# Mutating a minibinder against a bacterial DUF1697 protein

An arginine on a strand of the target, a bacterial DUF1697 domain-containing protein, marks a site that also includes glycine-rich loops and a helical patch of small, nonpolar and basic residues. The binder is a 65-residue minibinder.

Target: MTLFISLLRGINVGGRNKLPMASLRDLLSGMGYADVQTYIQSGNCLFRSAEDDPDVISQNIARAIEESFGFRPHILTLTQARLDAVIAANPYGEAAEADPKTVHVYFMSAAPTAPDITALDTIKTSKERFELNGTAFYLYAPDGIGRSKLAARAEAKLGVPATARNYRTVLMLRDLSQQSSQSPT

Starting binder: MEKLELTEDVMQLLLNAVKDGEQPDIATSSPQYEVYRELADAAGKGETQEALRARLQRIKEAAEQ

Co-folded model of the target and the binder:
Amino acid sequence: MTLFISLLRGINVGGRNKLPMASLRDLLSGMGYADVQTYIQSGNCLFRSAEDDPDVISQNIARAIEESFGFRPHILTLTQARLDAVIAANPYGEAAEADPKTVHVYFMSAAPTAPDITALDTIKTSKERFELNGTAFYLYAPDGIGRSKLAARAEAKLGVPATARNYRTVLMLRDLSQQSSQSPT
Amino acid sequence: MEKLELTEDVMQLLLNAVKDGEQPDIATSSPQYEVYRELADAAGKGETQEALRARLQRIKEAAEQ
């Protein structure tokens, strides 16, 4: 069984789509996944699966949530290798070490084919940076993500659905994934 | 045009997003996202979570008039 990380969107949003993390962990365990963990309320899951196709894993979890809770979240499932590659390719590593909340990763299921980079360049401030690398988009907002017009427009200008996490979350997912890999018993 | 609805659950979602340094899981084209951006700006200027909640309550009351 290999380790996977699933990122959920559309859960626990303003009193709708309530999904307690204990219930999510129980559901995933009941589906036959091993070593199930969650991190914070936004739907970051780690588990081991005998299924090797991340897209099949996403569809199965979304269906199970729909059957049990009555709504279908958006799910992006990553291999450990993909998470590691995204971290290794971060152009803003020093900024992320200094303040990981200033760096965000937008995870996508497919690389954008016609992203509006000119619009992103026009929108960003002189201090902000971004880089599109395949299925990952990196955004550096030294004044914070909430004040960033670039962050508000990024998904629309990329033209594909994207799941954003700040780098503190990304590093925690890496750390949890490494702890699970180092317990082979 | 979408109406601005600030239920208690939505207000808590926005306050948590500011506190945690995350984008809230809502449409960035929504009027609630513009409220989030106002809160984030006020937080960057030093407003506490308690002051941000009071600001949200005033925005909610103004929208109901």

Every structure and outcome here is computed, and none is an experimental measurement.

In the starting model, that arginine, target R9, pairs with D25 in the binder's central loop. The binder's first helix lies against target G14 and G15, and its second against target G146, R147 and A152. Each mutant of the binder is made from the running best and compared with it.

## G44Y

What happens when a glycine in the second helix becomes tyrosine?

The calculation favors G44Y, and it is carried forward. Binder G44 only grazes target R147, whereas tyrosine rests against both R147 and D143, probably covering surface that glycine cannot reach. Binder R37 also gains a hydrogen bond to the target R147 backbone.

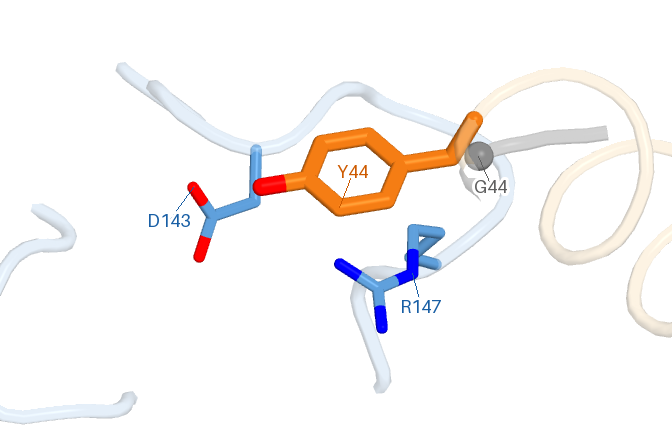
G44Y beside target D143 and R147, with the old side chain gray, the new one orange and target residues blue. Each close-up shows one of several predicted models, with close polar atoms joined by dashes; the discussion ignores those that don't recur across predictions.

## E22D/Q23M

How does the loop fare with a shorter acid and a methionine?

The predicted effect is positive, so both mutations join the running best. Binder E22 contacts target R165, N166 and T169, while D22 simply hydrogen-bonds to N166. Binder M23 gives up glutamine's hydrogen bonds to target Y106 and the A151 backbone but still lies against I145 and A151. Methionine plausibly suits these nonpolar neighbors, though the pair's result cannot assign credit.

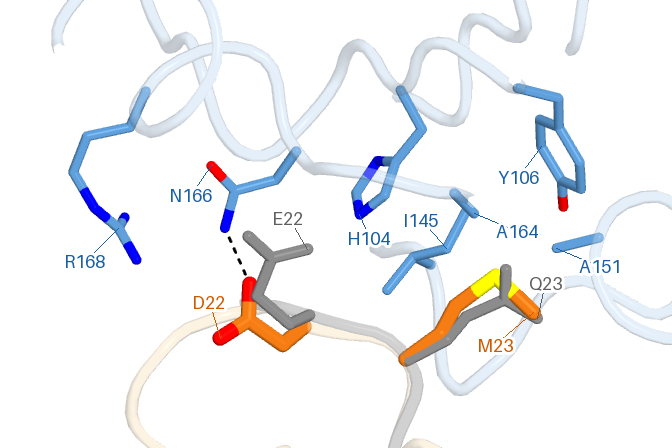
E22D/Q23M among target residues including Y106, I145, A151 and N166.

## G21D/Y44H

What follows from aspartate at a loop glycine and histidine at position 44?

This mutant is strongly disfavored. Binder D21 touches target K101 but lacks glycine's backbone hydrogen bond to target H104. Binder H44 stays against target R147, losing the packing and hydrogen bond that Y44 now makes with target D143. The salt bridge from binder D25 to target R9 also disappears. Either mutation could be responsible.

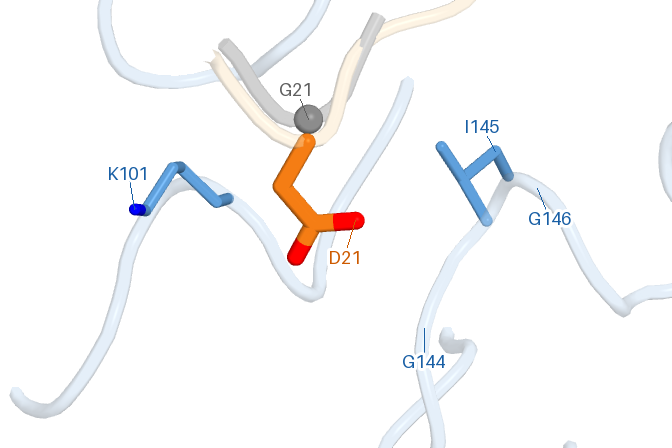
G21D with target K101, G144, I145 and G146.

## D25W

What does tryptophan do opposite target R9?

Its predicted effect is strongly negative. Binder D25 forms a salt bridge with target R9 and a hydrogen bond to the G10 backbone. Tryptophan leans on target R9 and A164 but makes neither bond, suggesting that bulk cannot replace those polar interactions.

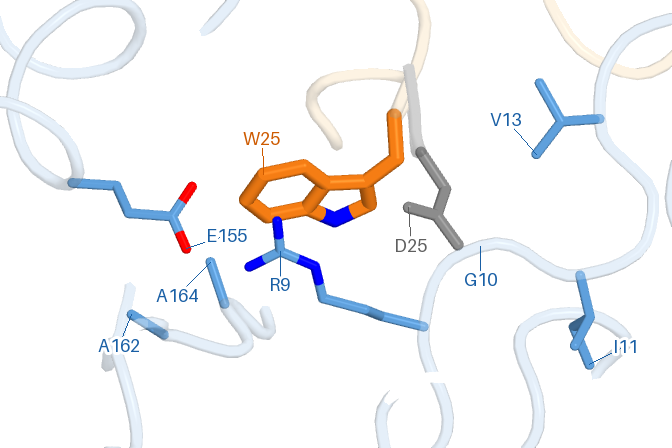
D25W with target residues including R9, G10 and A164.

## V10K

How does lysine compare with valine in the first helix?

The calculation heavily disfavors it. Binder V10 sits against target G14, but the mutant cannot be placed reliably, so its contacts are unknown. One possibility is that a charged group is costly so close to the target's backbone.

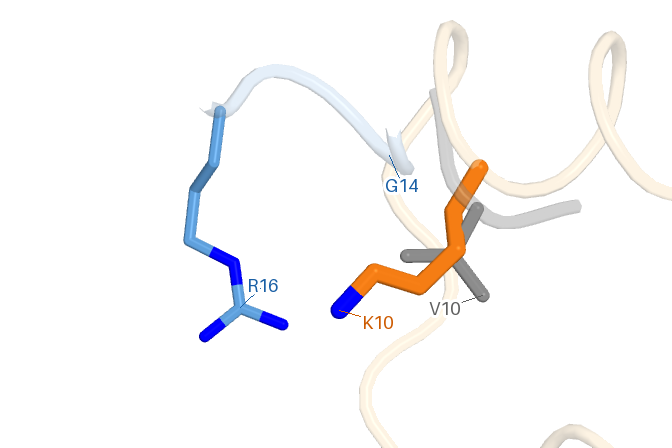
V10K near target G14 and R16.

## D9Q/Y44R

What if one helix loses an acid and the other gains a base?

The predicted effect is large and negative. Binder Q9 touches target K18 in place of G14 and G15. Binder R44 packs against target D143 and bonds to its backbone, but leaves R147, perhaps through charge repulsion. Binder Y36 also loses its hydrogen bond to target G146. The two mutations' shares remain unresolved.

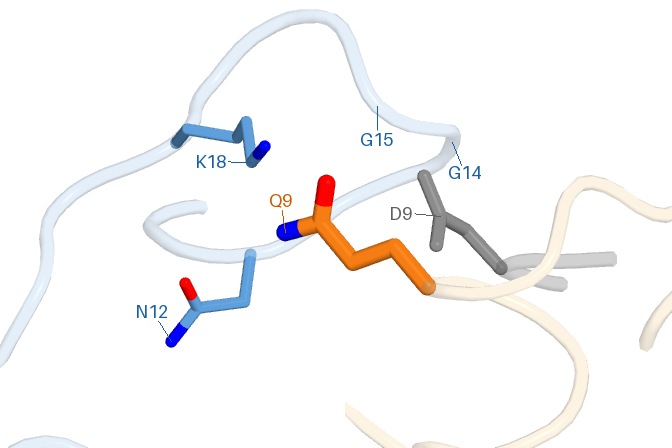
D9Q with target N12, G14, G15 and K18.

## D20E/D22Y

How do larger side chains at positions 20 and 22 perform?

Together they are strongly disfavored. Hydrogen bonds from the binder D20 backbone to target R168 and from binder D22 to target N166 give way to glancing contacts. Binder L13 newly meets target V13, which apparently does not compensate.

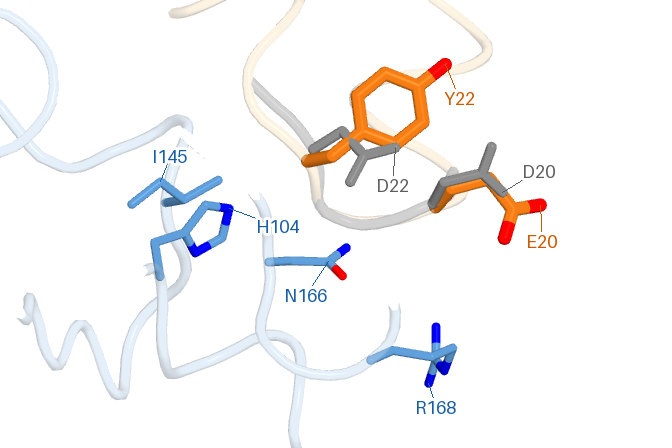
D20E/D22Y with target H104, I145, N166 and R168.

## D25Q/R37H

What comes of replacing two charged residues with glutamine and histidine?

The calculation disfavors the pair. Binder Q25 hydrogen-bonds to the backbones of target G10 and S42 but, being neutral, forms no salt bridge with R9. At binder position 37, the hydrogen bond shifts from the target R147 backbone to that of G146. The missing charge pair is a plausible cause, though it is not isolated.

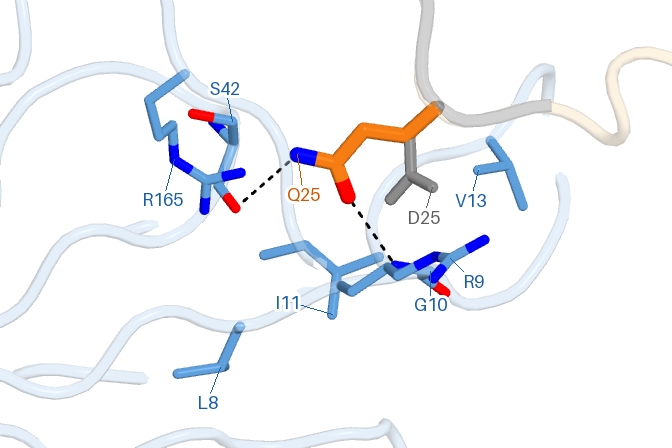
D25Q with target residues including R9, G10 and S42.

## D22N/D25E

Do two conservative loop mutations make a difference?

They do, and the predicted effect is strongly negative. Binder N22 still bonds to target N166. Binder E25 keeps the bond to target G10, but its salt bridge goes to R165 instead of R9. Length may therefore matter as well as charge at position 25, although neutralizing position 22 could also contribute.

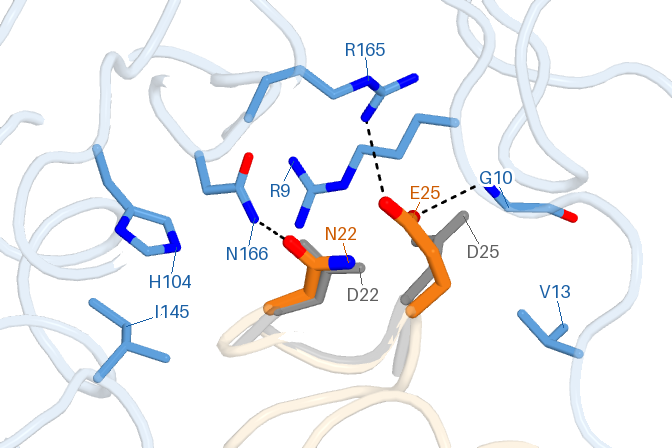
D22N/D25E with target residues including R9, G10, R165 and N166.

## D22E/Y44E

What is the result of glutamate at both 22 and 44?

This combination is disfavored by a wide margin. Binder E22 recovers its earlier contacts with target R165, N166 and T169. Binder E44 merely brushes target D143, G144 and R147, and binder Y36 loses its bond to target G146. Trading a packed ring for an acid beside acidic D143 may explain part of the loss.

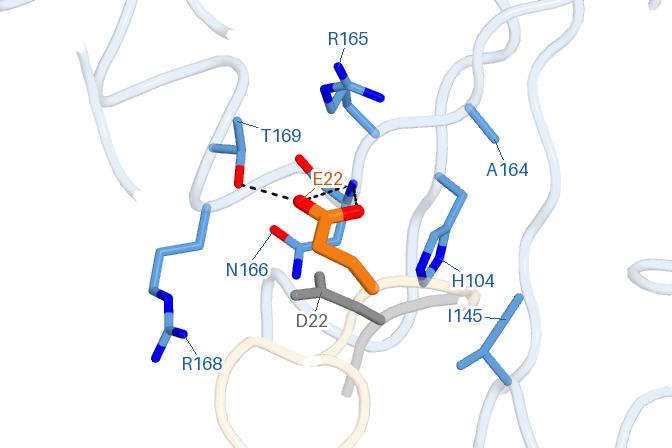
D22E with target residues including R165, N166 and T169.

## V10M/E34Q

How does methionine at 10 fare alongside glutamine at 34?

The calculation favors this mutant, which becomes the running best. Binder M10 lies against target G14 as valine does, and binder T7 gains a hydrogen bond to that glycine's backbone. Binder position 34 has no persistent target contact either way. The new bond may help, but so might the change in charge.

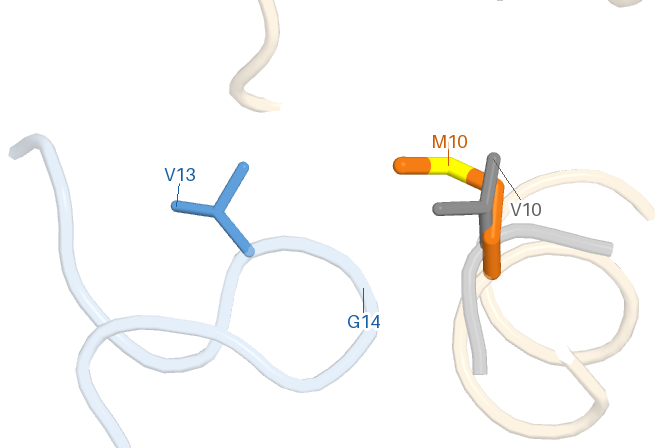
V10M beside target V13 and G14.

## Y33V

What happens when valine replaces the tyrosine at 33?

A large negative effect is predicted. Binder Y33 rests on target A152, and with valine no dependable binding arrangement emerges. The shorter, branched side chain may fail to reach the alanine or may suit the helix less well.

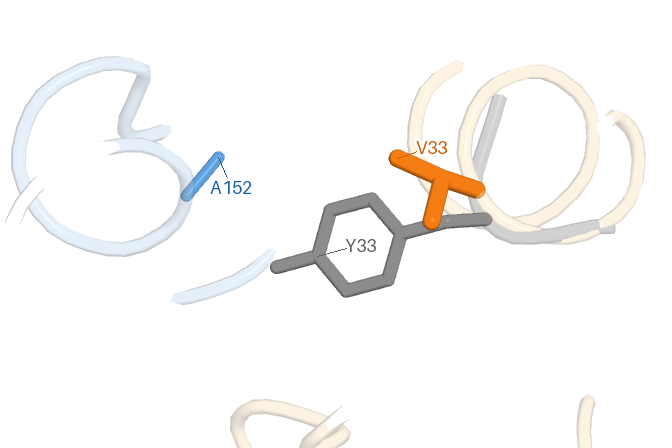
Y33V laid onto the earlier design's pose, beside target A152.

## Y36A

And when alanine replaces the tyrosine at 36?

Y36A is strongly disfavored. Binder Y36 covers target G146 and hydrogen-bonds to its backbone, while alanine makes no lasting contact. Binder M23 also loses its packing with target A151, and binder T28 its bond to target A152, so the ring may help seat the loop as well.

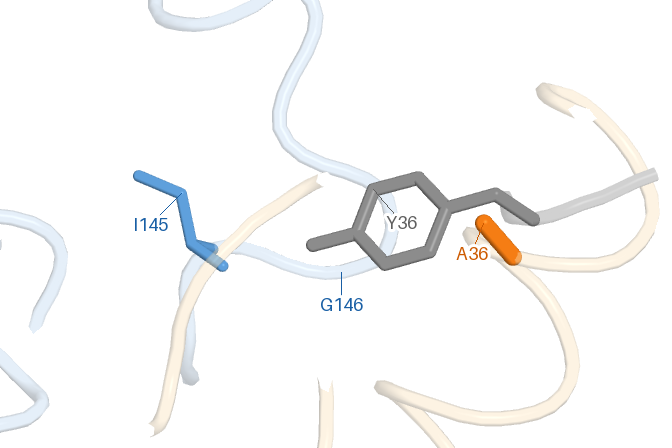
Y36A beside target I145 and G146.

## D25L/R37K

How do leucine at 25 and lysine at 37 behave together?

The calculation disfavors them heavily. In the running best, binder D25 engages target R9 and G10, and binder R37 bonds to the target G146 and R147 backbones. The mutant's placement is too uncertain to read contacts from, though leucine's side chain cannot form aspartate's polar bonds.

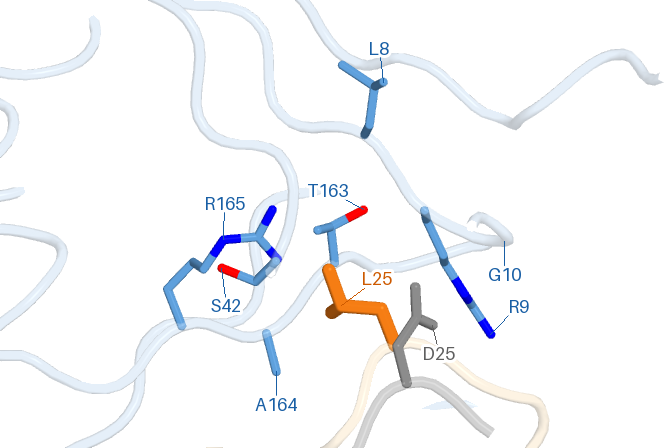
D25L with target residues including R9, G10 and R165.

## I26M/Y44Q

What do methionine at 26 and glutamine at 44 bring?

Their predicted effect is negative. Binder I26 only skims target V13, and methionine finds no stable partner. Binder Q44 keeps contact with target R147 but loses D143, and binder R37 drops its bond to target G146. Losing tyrosine's contacts seems the likelier cause, but it is not tested alone.

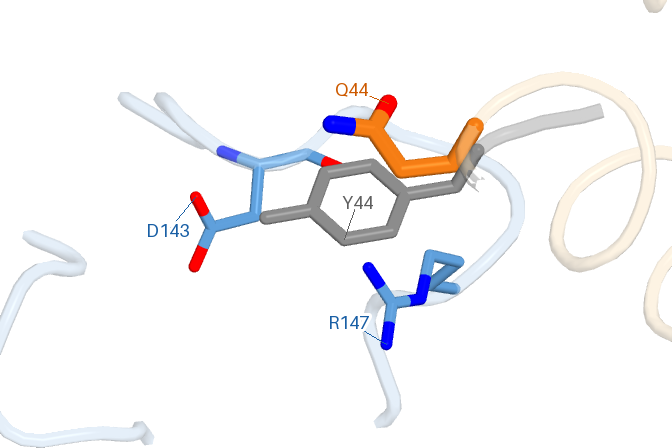
Y44Q beside target D143 and R147.

## What the target wants

The overall best design carries V10M/E22D/Q23M/E34Q/G44Y and is strongly favored over the start by the calculation.

Final binder: MEKLELTEDMMQLLLNAVKDGDMPDIATSSPQYQVYRELADAAYKGETQEALRARLQRIKEAAEQ

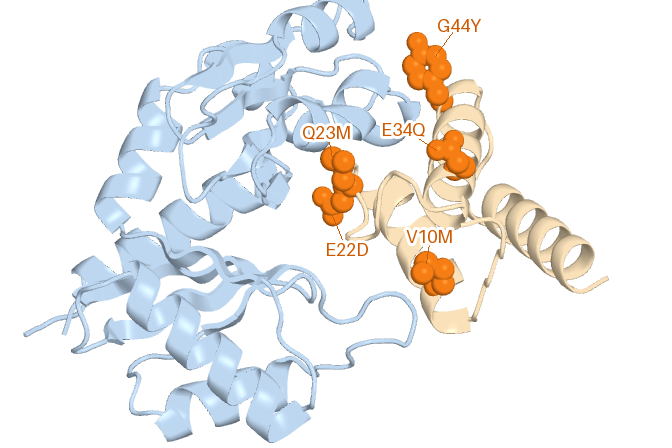
The final complex, with the target pale blue, the binder pale orange and side chains that differ from the start as orange spheres.

In the binder's loop, the predictions favor aspartate at 25, facing target R9 and G10. They also favor D22 at target N166 together with nonpolar M23 on target I145 and A151. Along the second helix they favor three tyrosines: Y33 on target A152, Y36 on target G146, and Y44 across target D143 and R147. Binder position 10, against target G14, is predicted to suit a nonpolar side chain such as valine or methionine.

The predictions argue against lysine at binder position 10, tryptophan at 25 and small residues at 33 or 36. Every other replacement tried for binder D25 or Y44 is disfavored too, as are changes to binder D9, D20, G21, I26 and R37, but that evidence comes only from paired mutations.